Designing a nanobody against ribosomal protein uL13

The binder covers a surface of large ribosomal subunit protein uL13 made of helices, with a strand and loops alongside. Aromatic side chains lie there among many lysines and arginines and a few acidic residues. All structures and effects on binding described here are computed estimates, untested by experiment.

Target sequence: MKSYLAKPQEIERKWYVIDVAGKPLGRAASQIASILRGKNKPIYTPNVDTGDYVIVLNAEKVLLTGKKADQKMFRHHTLYPGGLKEMSYKDAIAKKADFVFYEAVRRMLPSGVLGRKMIKKLKVYKGEEHNNEAQKPEVLELKY

Starting nanobody: EVQLVESGGGLVQAGGSLRLSCVASGIDVEDYRLAWYRQPPGNERDWVATILHQYLLDADSVKGRFTVSRDNAKNTLYLQMNSLEPEDTATYYCWDEDNKIWGQGTLVTVSS

Here is the predicted structure of the unmutated complex.
């Protein structure tokens, strides 16, 4: 019996560019997290980063569905009276959509060292342009 | 155990500059969602800025005047505060959003 164990230096990684305009945030982030983890690759091994690089475009145009738009994104616990000041996902996307999208994907990756390696392969851009042309990224359409 | 220890607070004249430090243990500052908050005397704790990897987000009240950065070798988060105003007087706290841990705070007093 043989279990394939991918070695990091043997892994070929592709660069994908994905336009998320009009796509639901959670579903887009989930599919991108799967690509970063390499779950679609035959050499997938749960404790090895086999995933690919992903460039996300148009994060500012991502769709917030259901209650997500009103959910709070920034939160703190205070020891004093006066409550919390929180920023909703709607307000956070208006201010820094690239951060919001990046964090949504990061939350879907494994905790610990492996997930921290995976998330570093993600580059998120607010608009239509990126600066990764030297990587010759391949356009990929998200499944719905 | 995750610990955050702030330092660098003090008294500074309006228009001056100050750099706060937050030394972390139990985490690598490079990999965690970290933030600065401040609590003016008698007021609620207000968000100042957040950093996660290459991403930075700051409050409108400090935009252009405060800069967040990290030194991964020293495992330290910094808040560079320029063009300080009396309303910037507060206790400044480092916050680890992923582990929900506060530092002890460092007091900044800006005199007119």
């Amino acid at each position: 019996m043989k279990s394939y164990l991918a070695k990091p230096q043997e892994i070929e990684r592709k660069w994908y560019v994905i336009d998320v305009a009009g796509k639901p945030l959670g579903r887009a982030a989930s599919q991108i997290a799967s690509i970063l983890r390499g779950k679609n690759k035959p050499i997938y091994t749960p404790n090895v980063d086999t995933g690919d690089y992903v460039i996300v475009l148009n994060a500012e145009k991502v769709l917030l569905t259901g209650k997500k738009a009103d959910q709070k994104m920034f939160r703190h616990h205070t020891l004093y009276p006066g409550g919390l000041k929180e920023m909703s996902y709607k307000d956070a996307i208006a201010k820094k959509a690239d951060f919001v999208f990046y964090e949504a994907v990061r939350r879907m990756l494994p905790s610990g060292v492996l997930g921290r390696k995976m998330i570093k392969k993600l580059k998120v851009y607010k608009g239509e342009e990126h600066n990764n042309e030297a990587q010759k990224p391949e356009v990929l359409e998200l499944k719905y | 155990e995750v610990q955050l220890v702030e330092s660098g607070g003090g008294l500074v004249q309006a228009g001056g500059s100050l750099r706060l430090s937050c030394v972390a243990s139990g985490i690598d500052v490079e990999d965690y969602r970290l933030a600065w908050y401040r609590q003016p005397p008698g007021n609620e704790r207000d968000w100042v800025a957040t950093i996660l990897h290459q991403y930075l987000l700051d409050a409108d009240s400090v935009k252009g005047r405060f800069t967040v950065s990290r030194d991964n070798a020293k495992n330290t988060l910094y808040l560079q505060m320029n063009s300080l105003e009396p309303e910037d007087t507060a206790t400044y706290y480092c916050w680890d959003e992923d582990n929900k841990i506060w530092g002890q705070g460092t007091l900044v007093t800006v005199s007119s």

Numbering runs sequentially along each chain, without an antibody numbering scheme. Each round edits the working design, the best so far, and is compared with it. Edits are always in the binder, whose recognition loops are called CDR1, CDR2 and CDR3.

Round 1. Do Tyr55Trp and Leu57Ser, both in CDR2, tend to improve or spoil predicted binding?

Result: They spoil it badly. Binder Tyr55 lies against the target's Asp98, Phe99 and Tyr102 and hydrogen-bonds to the backbone of Val124, while binder Leu57 meets target Lys96 and Phe99. The edited binder cannot be placed reliably. Tryptophan lacks tyrosine's hydroxyl and serine offers little hydrophobic surface, so either could be responsible.

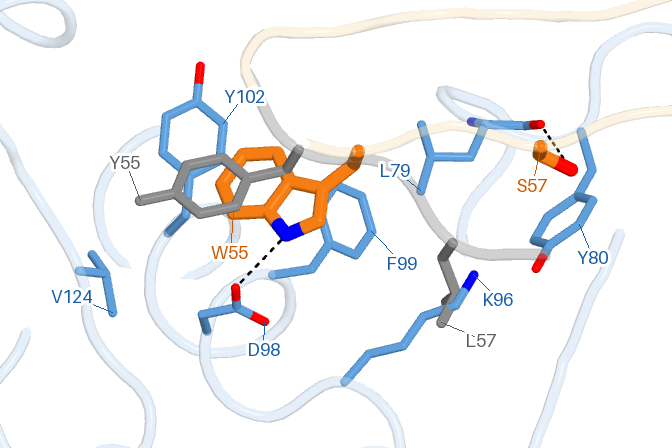
Tyr55Trp and Leu57Ser near target Phe99, Tyr102 and Val124, with old side chains gray, new ones orange and target residues blue. Here and below, any dashes link polar atoms that lie close in one sampled model; some don't hold up in repeat predictions, and the text doesn't count them.

Round 2. What does His53Ala in CDR2 do to the computed strength of the complex?

Result: It strengthens it, and the edit joins the working design. Histidine hydrogen-bonds to target Tyr102 and touches both that residue and Ile119. Alanine keeps only the nonpolar contact with Tyr102. The lost contacts do not explain a gain, but a small side chain may sit more easily here.

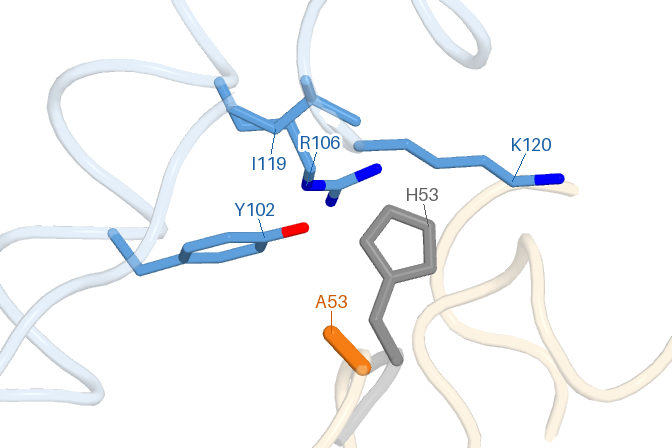
His53Ala with target Tyr102 and Ile119.

Round 3. True or false: Asp58Pro in CDR2 strengthens predicted binding.

Result: False; it gets weaker. The backbone of binder Asp58 hydrogen-bonds to target Lys95. Proline only grazes target Lys96, and binder Leu57 loses its own contact with Lys95. Proline restricts the backbone and has no amide hydrogen, either of which could disrupt this attachment.

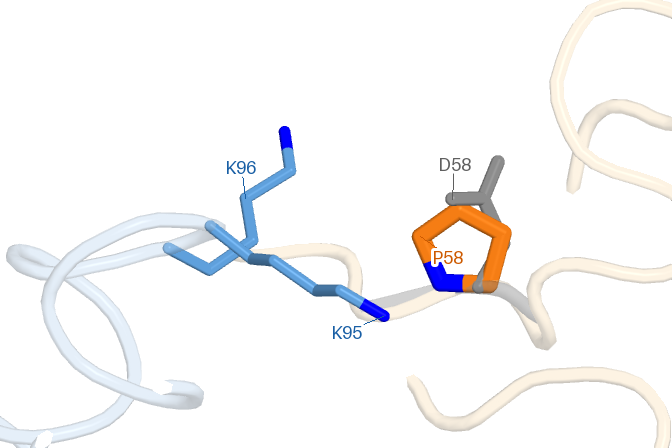
Asp58Pro with target Lys95 and Lys96.

Round 4. Should Leu52Val in CDR2 be a priority when choosing binders to make?

Result: No; predicted binding falls. Leucine reaches target Phe99, Tyr102, Glu103 and Arg106, whereas the shorter valine reaches only the aromatic pair. The binder shifts, gaining a salt bridge from its Asp98 to target Arg116 but losing contacts made by its Tyr32, Thr50 and Leu57. Valine seems to fill this site poorly.

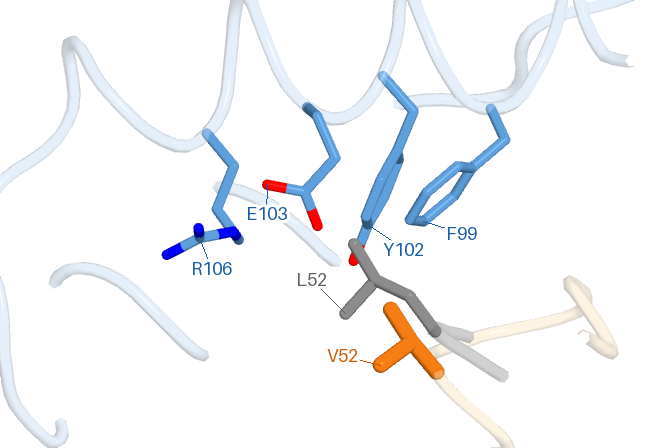
Leu52Val with target Phe99, Tyr102, Glu103 and Arg106.

Round 5. Is Leu52Ile, at the same position, expected to be favourable for binding?

Result: No, it is strongly unfavourable. Of leucine's partners on the target, isoleucine keeps only Phe99. The binder moves, its framework picks up target Leu79 and Tyr80, and its Leu57 and Asp58 let go of target Lys95. Isoleucine matches leucine in size but, like valine, branches next to the backbone, which suggests that shape matters here.

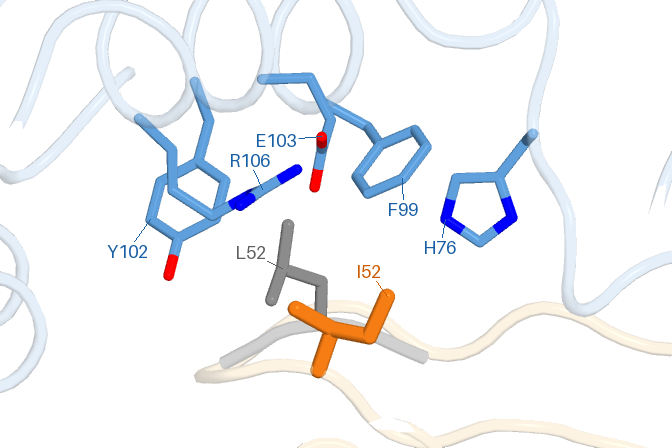
Leu52Ile with target Phe99, Tyr102, Glu103 and Arg106.

Round 6. Could Asp31Glu in CDR1 give the binder a tighter modelled hold?

Result: No, a looser one. Aspartate rests against target Arg116 and forms a salt bridge with Lys120. Glutamate touches and forms salt bridges with both, so the contacts do not account for the decline. The longer, more flexible side chain may cost more to hold in place.

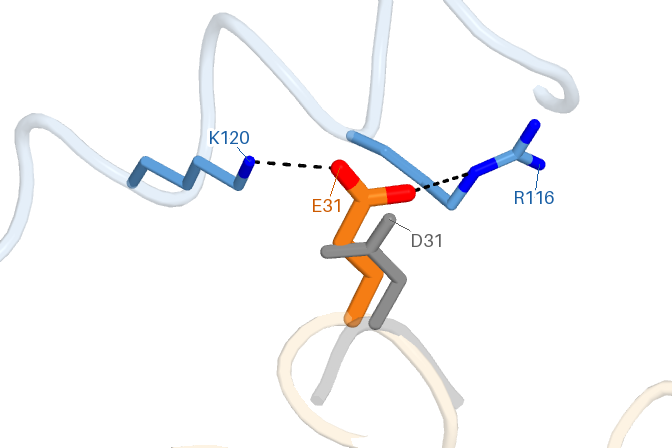
Asp31Glu with target Arg116 and Lys120.

Round 7. Does Leu57Ala in CDR2 tend to improve or spoil predicted binding?

Result: It tends to spoil it. Leucine nestles against target Lys95, Lys96 and Phe99, while alanine touches only Phe74. The backbone hydrogen bond from binder Asp58 to target Lys95 also disappears. Lysine has a long hydrocarbon stem, and a methyl group is probably too small to cover those stems and the nearby ring.

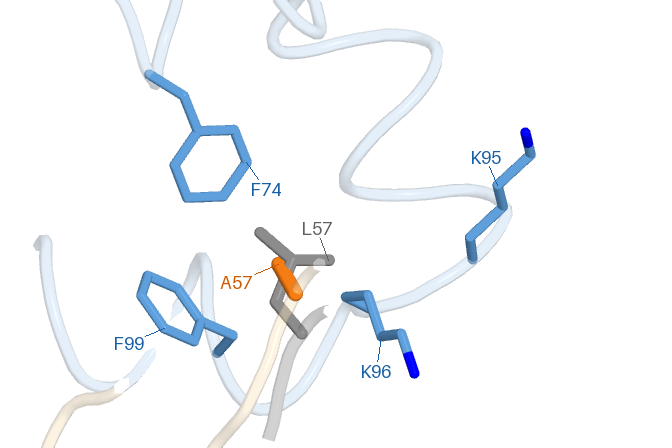
Leu57Ala with target Phe74, Lys95, Lys96 and Phe99.

Round 8. What do Asp31Ile in CDR1 and Leu57Val in CDR2 do to the computed strength of the complex?

Result: They weaken it greatly. Binder Ile31 touches target Arg116, Ile119 and Lys120 but cannot form aspartate's salt bridge. Binder Val57 keeps target Lys96 and Phe99 and loses Lys95. Both the missing charge and the shorter reach are plausible causes, and this round cannot separate them.

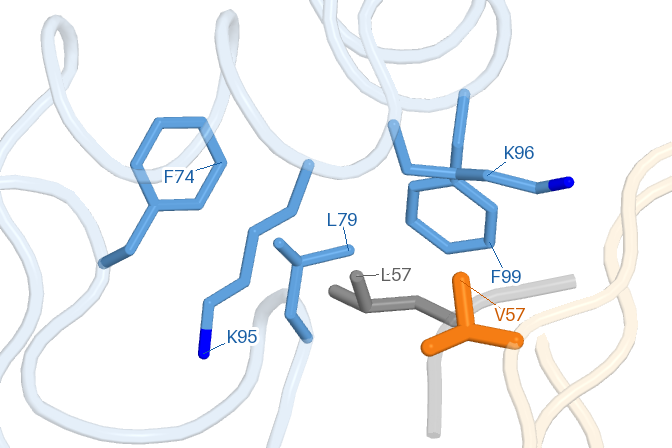
Leu57Val with target Lys95, Lys96 and Phe99.

Round 9. True or false: Asp98Gln in CDR3 strengthens predicted binding.

Result: False; it gets much weaker. The salt bridge from binder Asp98 to target Arg106 becomes a hydrogen bond from neutral glutamine. Since the partner stays the same, the negative charge is probably what counts on this positively charged surface.

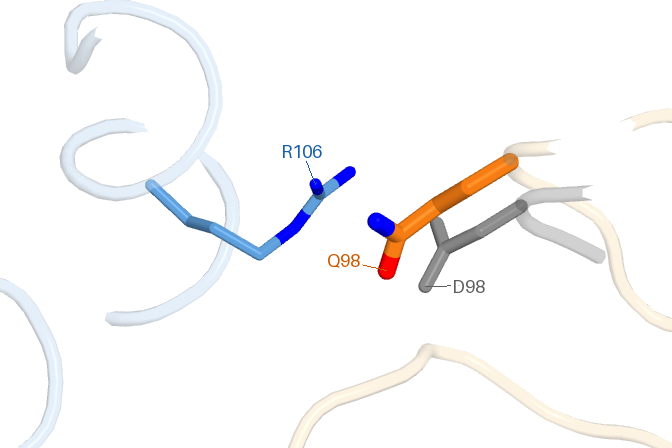
Asp98Gln with target Arg106.

Round 10. Should Tyr55Val in CDR2 be a priority when choosing binders to make?

Result: No; predicted binding falls sharply. Tyrosine spans target Asp98, Phe99, Tyr102 and Val124 and hydrogen-bonds to the Val124 backbone. With valine, no dependable arrangement of the complex emerges. This single edit suggests that tyrosine's ring, its hydroxyl or both anchor the loop.

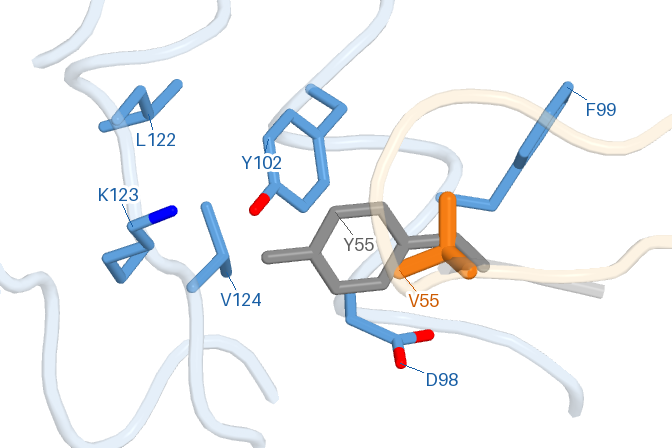
Tyr55Val with target Asp98, Phe99, Tyr102 and Val124.

Round 11. Are Ala53Gln in CDR2 and Glu97Asp in CDR3 expected to be favourable for binding?

Result: No, the pair is unfavourable. Glutamine touches target Tyr102, as alanine does. Binder Glu97 only brushes target His77, whereas aspartate forms a salt bridge with Arg107. Meanwhile binder Leu52 loses contact with target Phe99. That loss may outweigh the new bridge, though neither edit can be singled out.

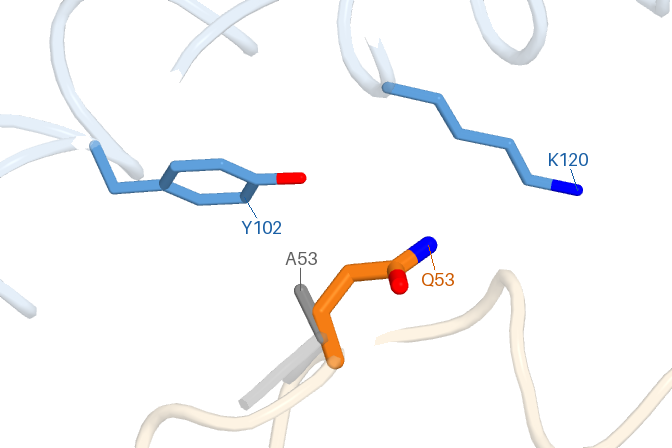
Ala53Gln with target Tyr102 and Lys120.

Round 12. Could Asp31Phe in CDR1 and Leu52Ile in CDR2 give the binder a tighter modelled hold?

Result: No, a far looser one. The binder has no credible placement, so new contacts cannot be read. Phenylalanine removes the charge that pairs with target Lys120, and isoleucine replaces the leucine fitted against target Phe99 and Tyr102. Leu52Ile does badly alone, leaving phenylalanine's share unknown.

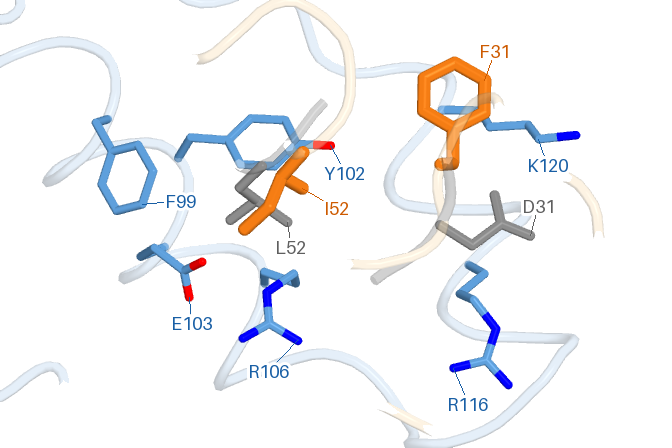
Leu52Ile and Asp31Phe with target Phe99, Tyr102, Arg116 and Lys120.

Round 13. Do Leu56Ile and Leu57Ile, both in CDR2, tend to improve or spoil predicted binding?

Result: They tend to improve it, and both join the working design. Binder position 56 stays peripheral, skimming target Lys96 and no longer Phe99. Binder Ile57 keeps target Lys95, Lys96 and Phe99 and adds Leu84. The binder shifts, bringing its framework Trp47 against target Gly83 and Leu84. Broader nonpolar contact may explain the gain, which belongs to the pair.

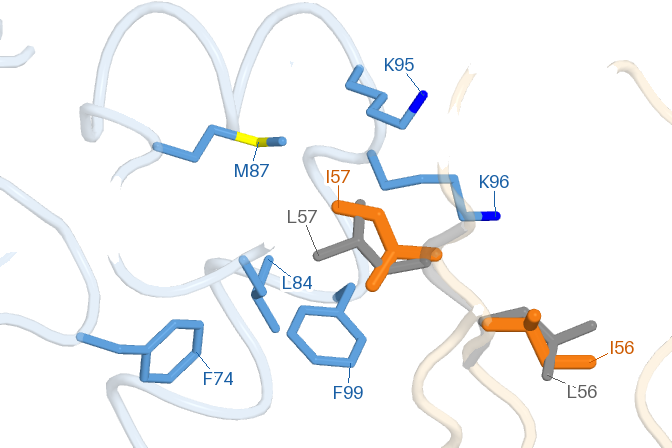
Leu57Ile and Leu56Ile with target Leu84, Lys95, Lys96 and Phe99.

Round 14. What does Asp58Thr in CDR2 do to the computed strength of the complex?

Result: It weakens it. The backbone hydrogen bond to target Lys95 goes, and threonine makes no lasting contact. As the binder shifts, its Trp47 trades target Gly83 and Leu84 for His76, and its Arg33 trades target Phe74 for Phe99. Proline also loses this bond, so aspartate may help position the backbone, perhaps through attraction to the nearby lysines.

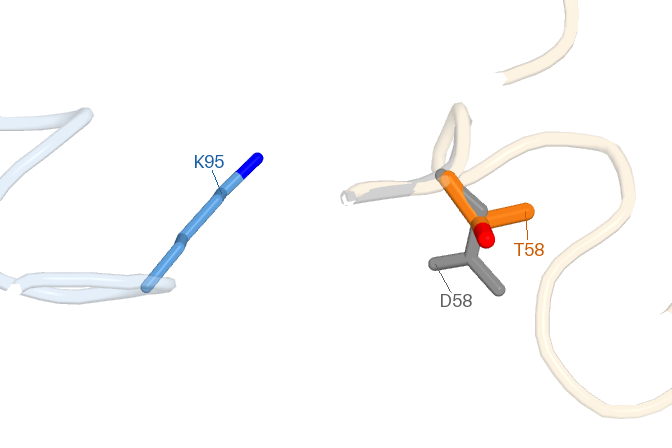
Asp58Thr with target Lys95.

Round 15. True or false: Tyr55Asp and Ile56Pro, both in CDR2, strengthen predicted binding.

Result: False; it gets far weaker. No trustworthy bound position is found. Aspartate removes the ring lying against target Phe99 and Tyr102 and could bring a like charge near target Asp98. Proline replaces a residue with little contact but may distort the loop. The outcome fits the other replacements of binder Tyr55, without isolating either edit.

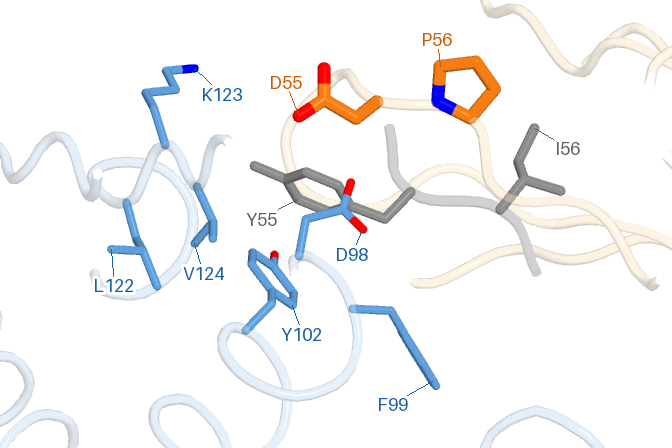
Tyr55Asp and Ile56Pro with target Asp98, Phe99, Tyr102 and Val124.

Round 16. Should Lys100Glu in CDR3 be a priority when choosing binders to make?

Result: There is no particular reason; predicted binding is about the same, and the edit is not kept. Neither side chain engages the target consistently. New contacts from binder Arg33 to target Glu103 and binder Trp47 to target Met87 bring no evident benefit. Negative charge seems to add little without a direct partner.

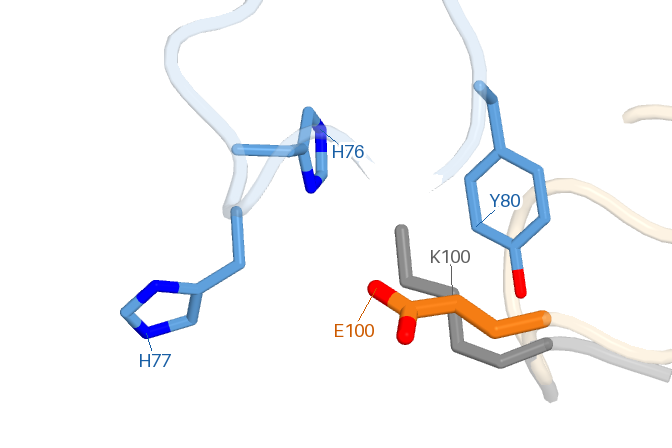
Lys100Glu with target His76, His77 and Tyr80.

Round 17. Is Trp95Phe in CDR3 expected to be favourable for binding?

Result: Yes, it is favourable, and the edit is kept. Tryptophan has no persistent contact with the target, whereas phenylalanine settles against target His77. The smaller ring may fit more readily beside this loop.

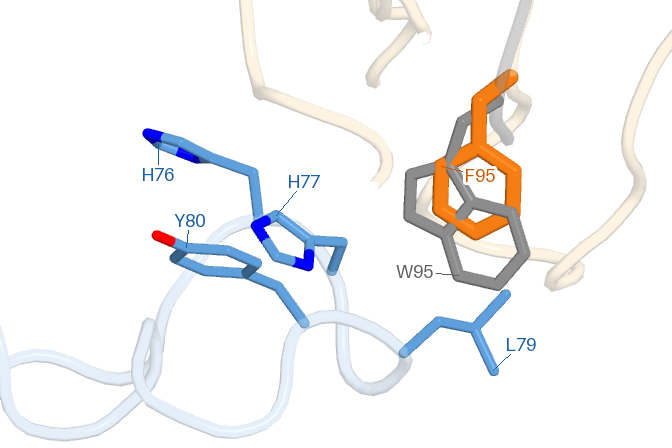
Trp95Phe with target His76, His77 and Tyr80.

The best design overall carries His53Ala, Leu56Ile, Leu57Ile and Trp95Phe. It is predicted to bind far better than the starting nanobody, with moderate confidence in the modelled interface.

Final sequence: EVQLVESGGGLVQAGGSLRLSCVASGIDVEDYRLAWYRQPPGNERDWVATILAQYIIDADSVKGRFTVSRDNAKNTLYLQMNSLEPEDTATYYCFDEDNKIWGQGTLVTVSS

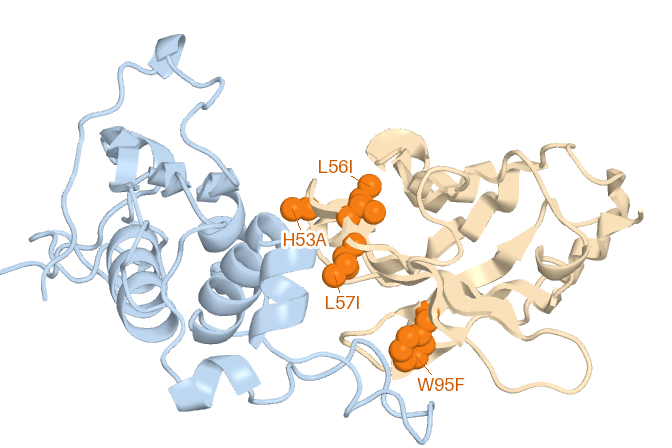
The whole final complex, with the target pale blue, the binder pale orange and side chains that differ from the start as orange spheres.

The predictions favor a binder whose CDR2 fits closely around target Phe99 and Tyr102. That means leucine at binder position 52, a small alanine at 53 and tyrosine at 55, which also reaches the target's Val124 backbone. Position 57 suits a sizeable aliphatic side chain, with isoleucines at 56 and 57 doing best as a pair. Phenylalanine is preferred to tryptophan at binder position 95, beside target His77.

Around this core, the predictions favor binder aspartates at 31, facing target Arg116 and Lys120, at 58, whose backbone meets target Lys95, and at 98, paired with target Arg106. They argue against replacing binder Tyr55, branching next to the backbone at 52, shrinking 57, putting proline or threonine at 58, lengthening the acid at 31 or neutralizing the one at 98.